Side chains at the interface of a nanobody and an acyl carrier protein

The target is an acyl carrier protein from Alienimonas. Proteins of this family are small helical carriers that hold growing acyl chains during fatty acid synthesis.

Target sequence: MTASQASPDAAHPAPAIRAFVHEQFPLAAQRDLSDDDSLLDSGAVDSLGILDLVGFLESRFEIQIADEDVVGEHFDSVAAMAEFVESKRAGI

The site combines the loop near the target's N-terminus, the helix that follows it, an acidic loop further along and the C-terminal helix. The binder is a nanobody of 115 residues.

Starting design: QVQLVESGGGLVQAGGSLRLSCAASGFTISKYFMYWYRQAPGKEREWVAAINPSGSFTEYADSVKGRFTISRDNAKNTVYLQMNSLKPEDTAVYYCYVYIREDYWGQGTQVTVSA

The two are predicted to dock like this:
Amino acid sequence: MTASQASPDAAHPAPAIRAFVHEQFPLAAQRDLSDDDSLLDSGAVDSLGILDLVGFLESRFEIQIADEDVVGEHFDSVAAMAEFVESKRAGI
Amino acid sequence: QVQLVESGGGLVQAGGSLRLSCAASGFTISKYFMYWYRQAPGKEREWVAAINPSGSFTEYADSVKGRFTISRDNAKNTVYLQMNSLKPEDTAVYYCYVYIREDYWGQGTQVTVSA
Repeated sequence: MTASQASPDAAHPAPAIRAFVHEQFPLAAQRDLSDDDSLLDSGAVDSLGILDLVGFLESRFEIQIADEDVVGEHFDSVAAMAEFVESKRAGI
Repeated sequence: QVQLVESGGGLVQAGGSLRLSCAASGFTISKYFMYWYRQAPGKEREWVAAINPSGSFTEYADSVKGRFTISRDNAKNTVYLQMNSLKPEDTAVYYCYVYIREDYWGQGTQVTVSA
């Protein structure tokens, strides 16, 4: 299954982010991290891995992420990224 | 404890209308996006509508645009789905949903649209 045809809905972003994190960062899956667990403090994602997360969010959710938004407040957990994506969709 | 309780489902003829309610308890909805999803027999659960905290932004699945309206009353801690021009393909269990560090689902309310 290589086609990205199956992502039609503007559903809540957390499931897609969770799946990507578990697929791209095996330690997150191995440690069974919850959405609220720190990806950096757990060691599941390093600072270079944040670039992969930025690219995924921009592509998957069709948003643009400015350099000043690339901060731990937005990227340190699945929950933080989901909230950030929601805020970008609504302009809030 | 976060709870979502849907109501307002039922049997209606095609072309009819229903209004669903989602009463929230254990948190105040005023800070959160609220969502409706539905699941028809033998199908995966699918997103239907979303509304931001203030109610200024709403979004709908293509299959329901122009027929369904999501709204919220933050003072009553309740979210609504007005469903007009109902079709048999709208038959499903409708679920209210919120994300607060994890997924929270209501128990669902059945909507059945007869031809």

Residues are numbered sequentially along each chain, without an antibody numbering scheme. Every structure here, and every gain, loss or tie, is a computational estimate rather than a measurement. Each variant is made from the working design, meaning the best so far, and compared with it.

We begin with Y97→W in the binder's CDR3, where the tyrosine packs against target H12. The mutation is evaluated for its effect on binding, and the predicted call is strongly unfavorable. The variant cannot be placed on the target with confidence. Tryptophan keeps an aromatic face, but its larger ring system may not fit beside the histidine.

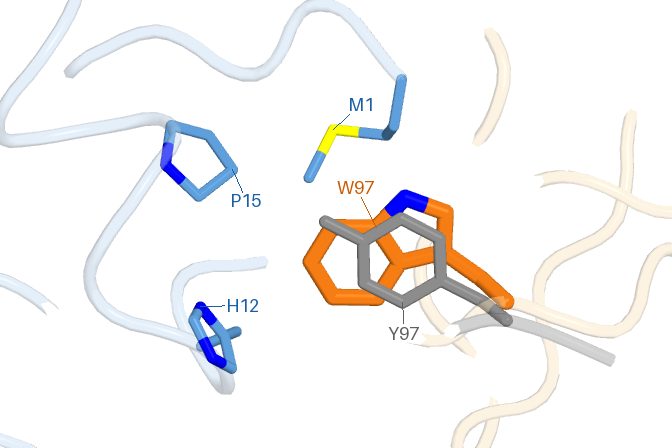
Y97→W with target M1, H12 and P15, showing the old side chain in gray, the new one in orange and target residues in blue. In every panel, a dashed line is a polar contact in that particular model; the text follows the consensus of the predictions, so the two can differ.

Y35→D changes a CDR1 tyrosine that packs on target A11 and H12 and hydrogen-bonds to target E86. Set against the working design, the variant is predicted to bind far more weakly. No reliable pose emerges. Aspartate removes the ring and brings a negative charge toward a glutamate, and either could be costly.

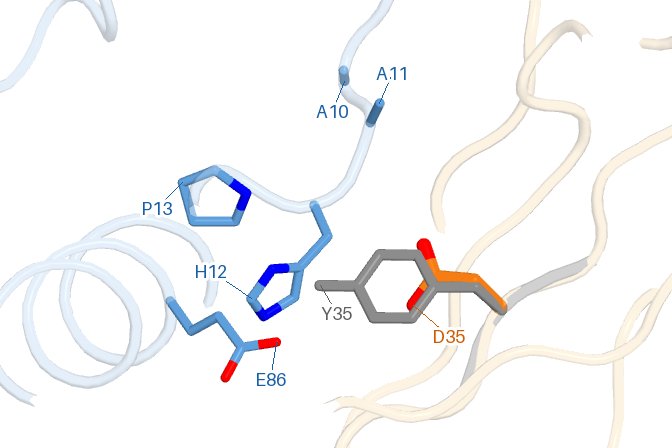
Y35→D laid onto the earlier design's pose, with target A10, A11, H12, P13 and E86.

D103→E lengthens a CDR3 residue that forms a salt bridge with target R18. The variant's affinity is estimated to be higher than that of the working design, so E103 is carried forward. The glutamate keeps the negative charge and adds reach, yet in this model it only grazes R18. The contacts do not explain the gain.

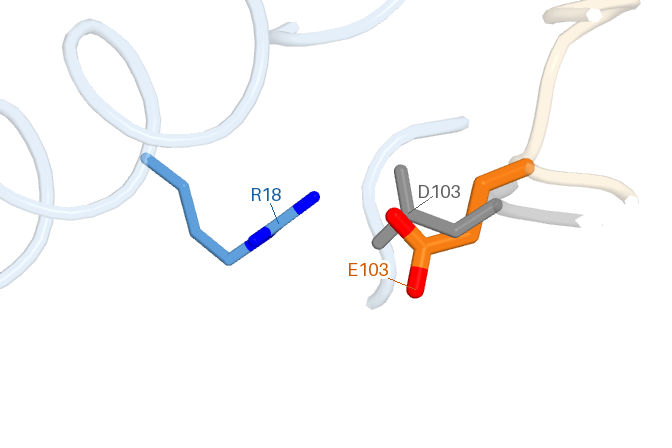
D103→E with target R18.

Y99→N replaces a CDR3 tyrosine that lies against target H12, A14, D35 and A79 and hydrogen-bonds to D35. The computed effect on binding is strongly unfavorable, and the complex has no dependable pose. Asparagine can form hydrogen bonds, but it is probably too short to span the separate stretches of target that tyrosine touches.

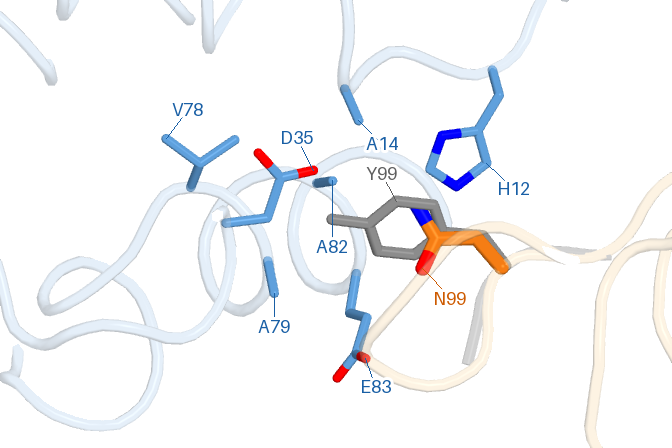
Y99→N laid onto the earlier design's pose, with target H12, A14, D35, V78, A79, A82 and E83.

R101→M alters a CDR3 arginine that packs on target D36 and forms a salt bridge with it. So, the variant versus the working design: predicted binding is much weaker. Its placement is uncertain. Methionine is long and flexible like arginine but uncharged, which suggests that length is not enough beside this acidic loop.

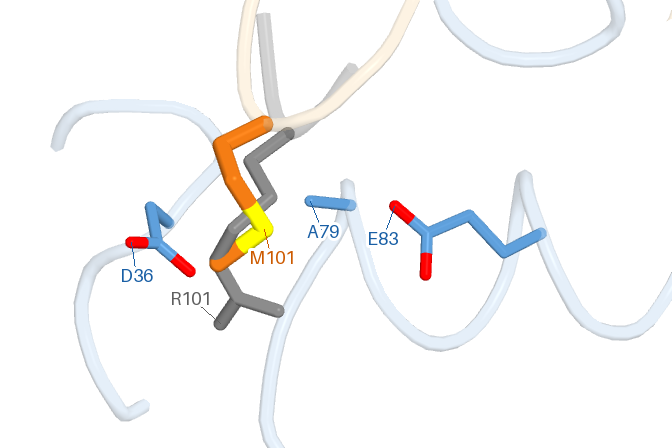
R101→M laid onto the earlier design's pose, with target D36, A79 and E83.

Y35→K puts a positive charge in place of the tyrosine that touches target A11, H12 and E86. Affinity is estimated to be far lower than that of the working design, and no trustworthy pose is found. Lysine could in principle pair with E86. Since both charges fare badly here, the loss of tyrosine's shape and hydroxyl seems to matter more than the sign of the charge.

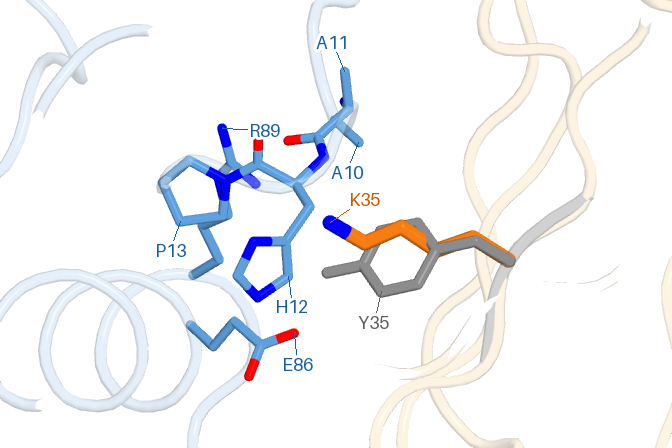
Y35→K laid onto the earlier design's pose, with target A10, A11, H12, P13, E86 and R89.

Y99→L offers a hydrophobic substitute for the tyrosine that meets target H12, A14, D35 and A79. The predicted call on binding is strongly unfavorable, with no settled pose. Leucine might suit the alanines, but it lacks a flat ring and cannot hydrogen-bond to D35. Taken with the asparagine result, this suggests that the position needs reach, packing and polarity together.

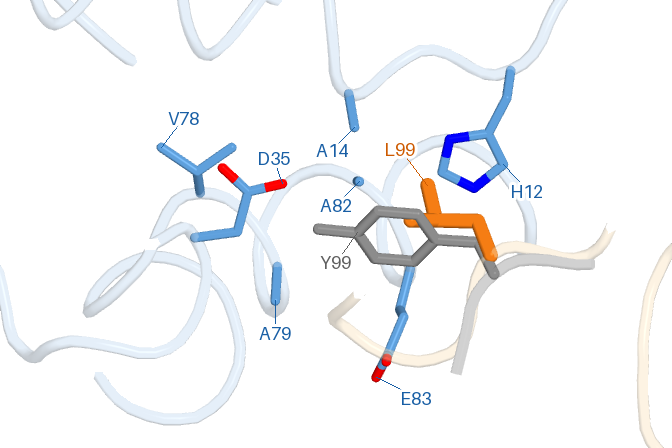
Y99→L laid onto the earlier design's pose, with target H12, A14, D35, V78, A79, A82 and E83.

Y97→N puts a small amide where the binder's ring rests on target H12. Compared with the working design, the variant is expected to bind far more weakly. The asparagine makes only glancing contact with H12. With a larger and a smaller residue both disfavored, the histidine appears to need a partner of about tyrosine's size and shape.

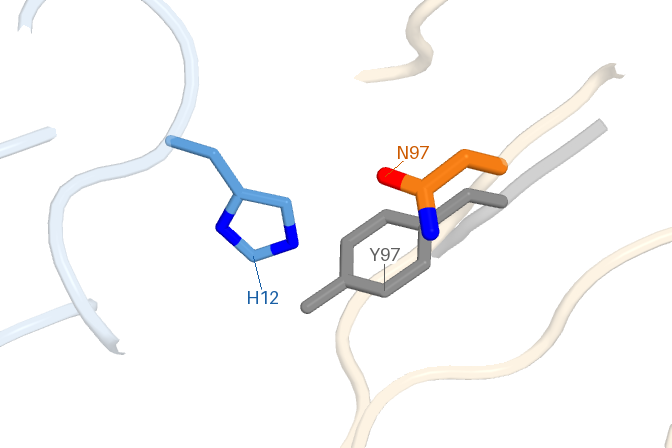
Y97→N with target H12.

A50→P changes a CDR2 alanine that only brushes target A10. The variant's affinity is estimated to be higher than that of the working design, and P50 is kept. Proline packs on A10, and the surrounding interface shifts. Binder W47 gains a hydrogen bond to target D9, binder D62 gains one to target S7, and binder F57 now packs on target R89, while binder Y35 loses its packing on A11. The proline ring probably fills space beside A10 and may help seat the target's N-terminal loop.

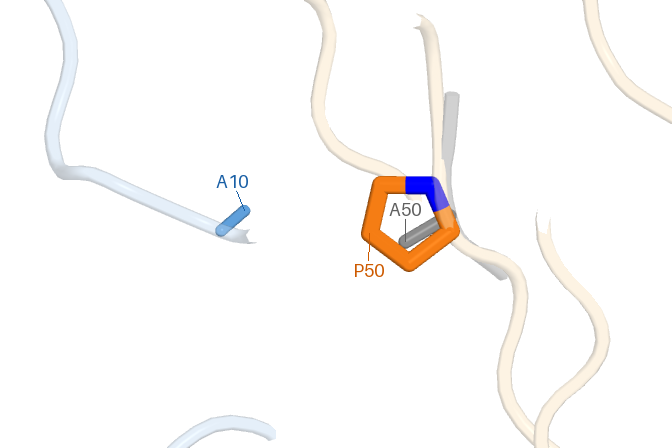
A50→P with target A10.

Y35→D is now tried in the design carrying P50 and E103, where the tyrosine packs on target H12 and hydrogen-bonds to E86. The computed verdict on binding is strongly unfavorable, again without a reliable pose. The contacts gained elsewhere apparently cannot make up for this tyrosine.

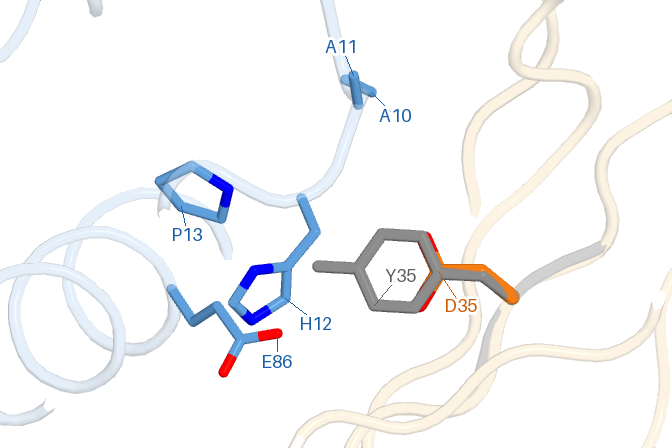
Y35→D laid onto the earlier design's pose, with target A10, A11, H12, P13 and E86.

P50→S replaces the binder proline that packs on target A10. So, serine versus the working design: the variant is predicted to bind more weakly. Serine hydrogen-bonds to the backbone of A10, but binder W47 loses its packing and hydrogen bond with target D9, and binder D62 loses its bond to target S7. A new hydrogen bond need not be a net gain, and here proline's packing or rigidity seems to be worth more.

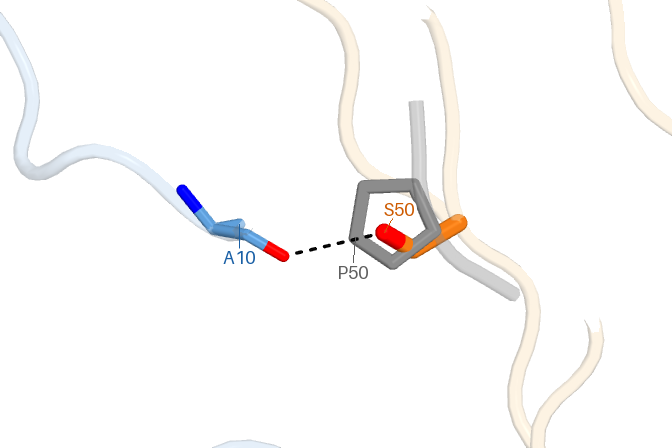
P50→S with target A10.

Y35→S keeps a hydroxyl at the binder position that packs on target H12 and bonds to E86. Estimated affinity is far below that of the working design, and the pose is unresolved. Serine holds its hydroxyl close to the backbone, probably out of reach of E86, and has no ring to offer H12.

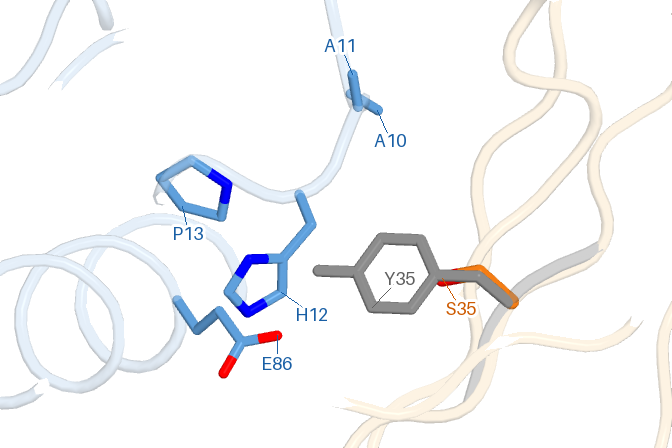
Y35→S laid onto the earlier design's pose, with target A10, A11, H12, P13 and E86.

N52→D adds a negative charge at a CDR2 position in slight contact with target A90 and I92. Evaluated for its effect on binding, the mutation is predicted to be favorable, and D52 joins the working design. The aspartate touches those residues just as lightly, but binder F33 now packs on I92. A small adjustment around the target's C-terminus may be responsible, although the contacts of D52 itself give no explanation.

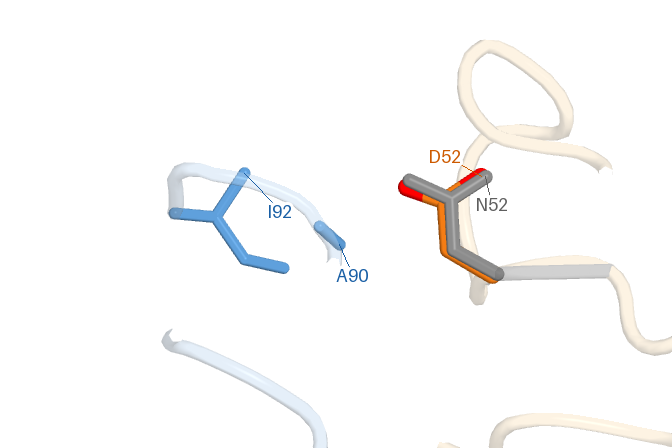
N52→D with target A90 and I92.

E59→L replaces a CDR2 glutamate that packs on target P8 and A10. The variant and the working design are predicted to bind about equally, so E59 stays. Leucine keeps the contact with A10 but not with P8. These target residues are nonpolar, so the glutamate likely contributes through its carbon atoms, with little need for its charge.

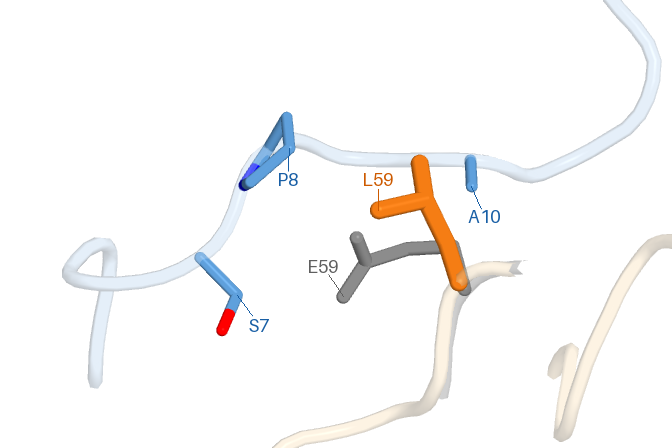
E59→L with target S7, P8 and A10.

Y35→A trims the binder's partner for target H12 and E86 to a methyl group. The variant's affinity is estimated to be far lower than that of the working design. Alanine holds no lasting contact with the target, and the losses spread: binder E59 leaves target P8, binder D62 loses its bond to target S7, and binder E103 loses the salt bridge it makes with target R18 in the working design. The tyrosine seems to hold the wider interface in register.

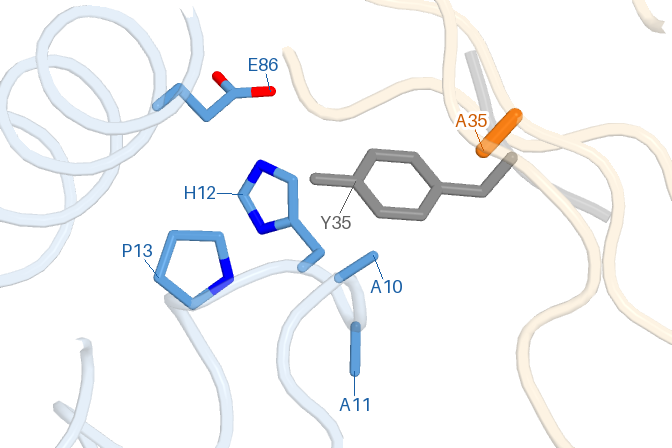
Y35→A with target A10, A11, H12, P13 and E86.

Y35→S returns with D52 present, the tyrosine still touching target H12 and E86. The predicted call on binding is strongly unfavorable, and no firm pose is obtained. As before, a hydroxyl seems to be of little use without the ring that positions it.

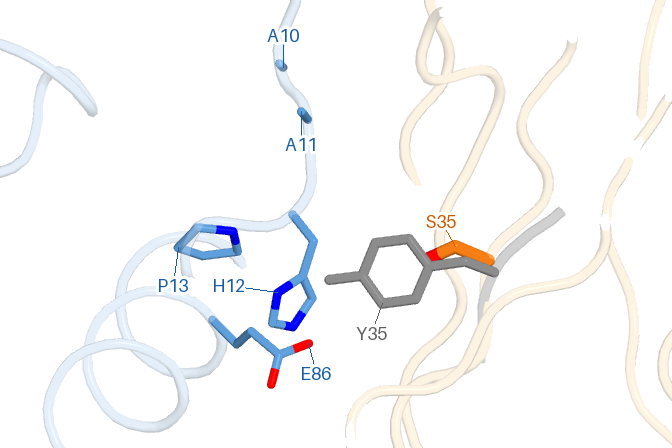
Y35→S with target A10, A11, H12, P13 and E86.

Y99→L is also revisited in this design, where the tyrosine keeps its packing on target H12, A14, D35 and A79 and its bond to D35. Against the working design, the variant is expected to bind much more weakly. It again has no dependable placement, which supports the inference that hydrophobic bulk alone cannot serve this partly polar patch.

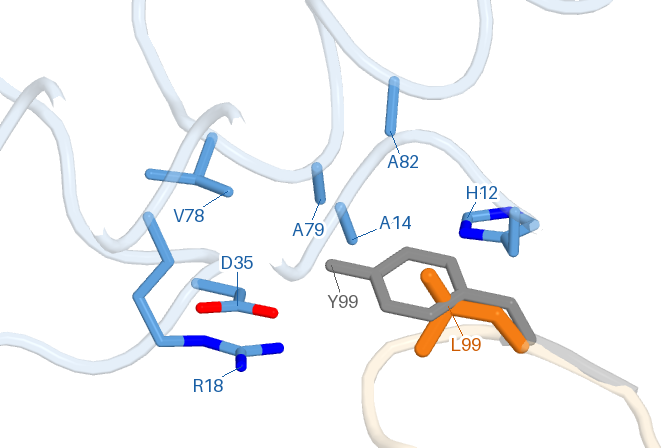
Y99→L laid onto the earlier design's pose, with target H12, A14, R18, D35, V78, A79 and A82.

Y97→K replaces a binder tyrosine that by now both packs on target H12 and hydrogen-bonds to it. Estimated affinity is far lower than that of the working design, and the pose is uncertain. Lysine has length and can donate hydrogen bonds, but its flexible chain is probably a poor substitute for a ring fitted against the histidine.

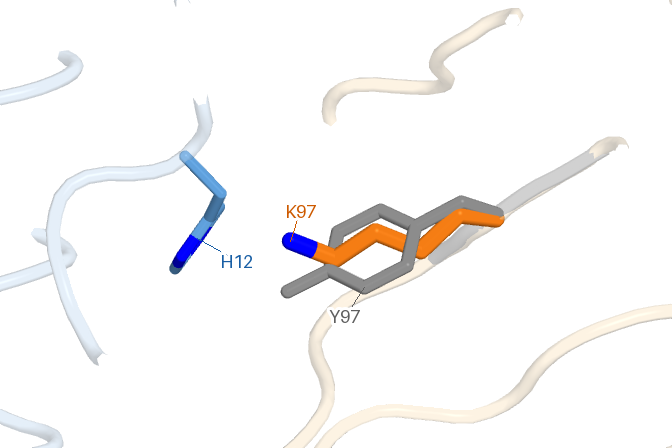
Y97→K laid onto the earlier design's pose, with target H12.

F33→S changes a CDR1 phenylalanine that packs on target E86, A90 and I92. The computed effect on binding is unfavorable, though less so than for the tyrosine mutations, and F33 stays. Serine retains only a faint contact with E86. The likely cost is the loss of a broad nonpolar surface against the end of the C-terminal helix.

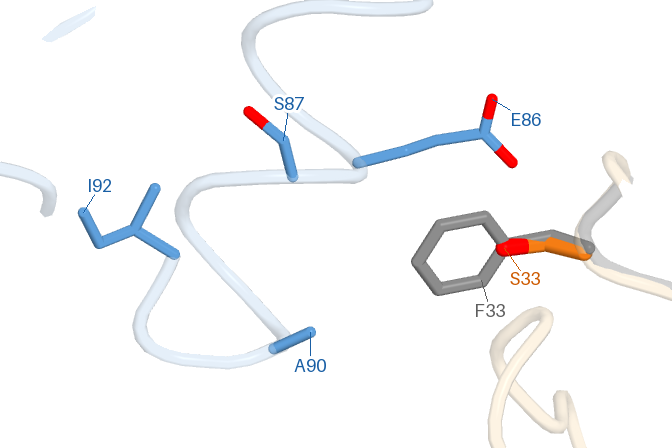
F33→S with target E86, S87, A90 and I92.

The best design overall carries A50→P/N52→D/D103→E. It is predicted to bind far better than the starting design, and its interface is modelled with confidence.

Final design: QVQLVESGGGLVQAGGSLRLSCAASGFTISKYFMYWYRQAPGKEREWVAPIDPSGSFTEYADSVKGRFTISRDNAKNTVYLQMNSLKPEDTAVYYCYVYIREEYWGQGTQVTVSA

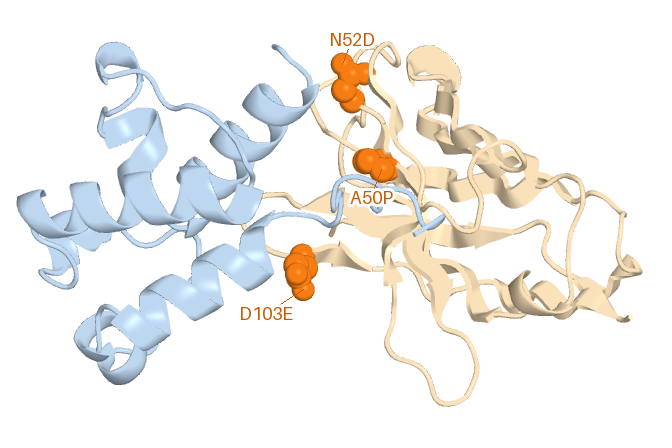
The whole final complex, with the target in pale blue, the binder in pale orange and the side chains that differ from the start as orange spheres.

For this target, the predictions favor a set of binder tyrosines around target H12. Y35 links that histidine to target E86, Y97 packs on it and hydrogen-bonds to it, and Y99 bridges from it to target A14, D35 and A79. Every replacement tried at these positions, whether smaller, larger, aliphatic or charged, brings a large predicted loss. Binder Y37 also bonds to the backbone of H12, but its importance is untested.

Around this core, the predictions favor arginine at binder position 101 to pair with target D36, and a large nonpolar side chain such as F33 against the target's C-terminal end. Methionine at the former and serine at the latter are best avoided. Along the target's N-terminal loop, proline at binder position 50 is preferred to alanine or serine, and it accompanies hydrogen bonds from binder W47 and D62 to that loop. Binder position 59 accepts glutamate or leucine. Glutamate at binder position 103, which pairs with target R18 in the final model, and aspartate at 52 are also favored, for less clear reasons. The computed gains come from modest changes at lightly engaged or peripheral positions, with the tyrosines and the arginine left intact.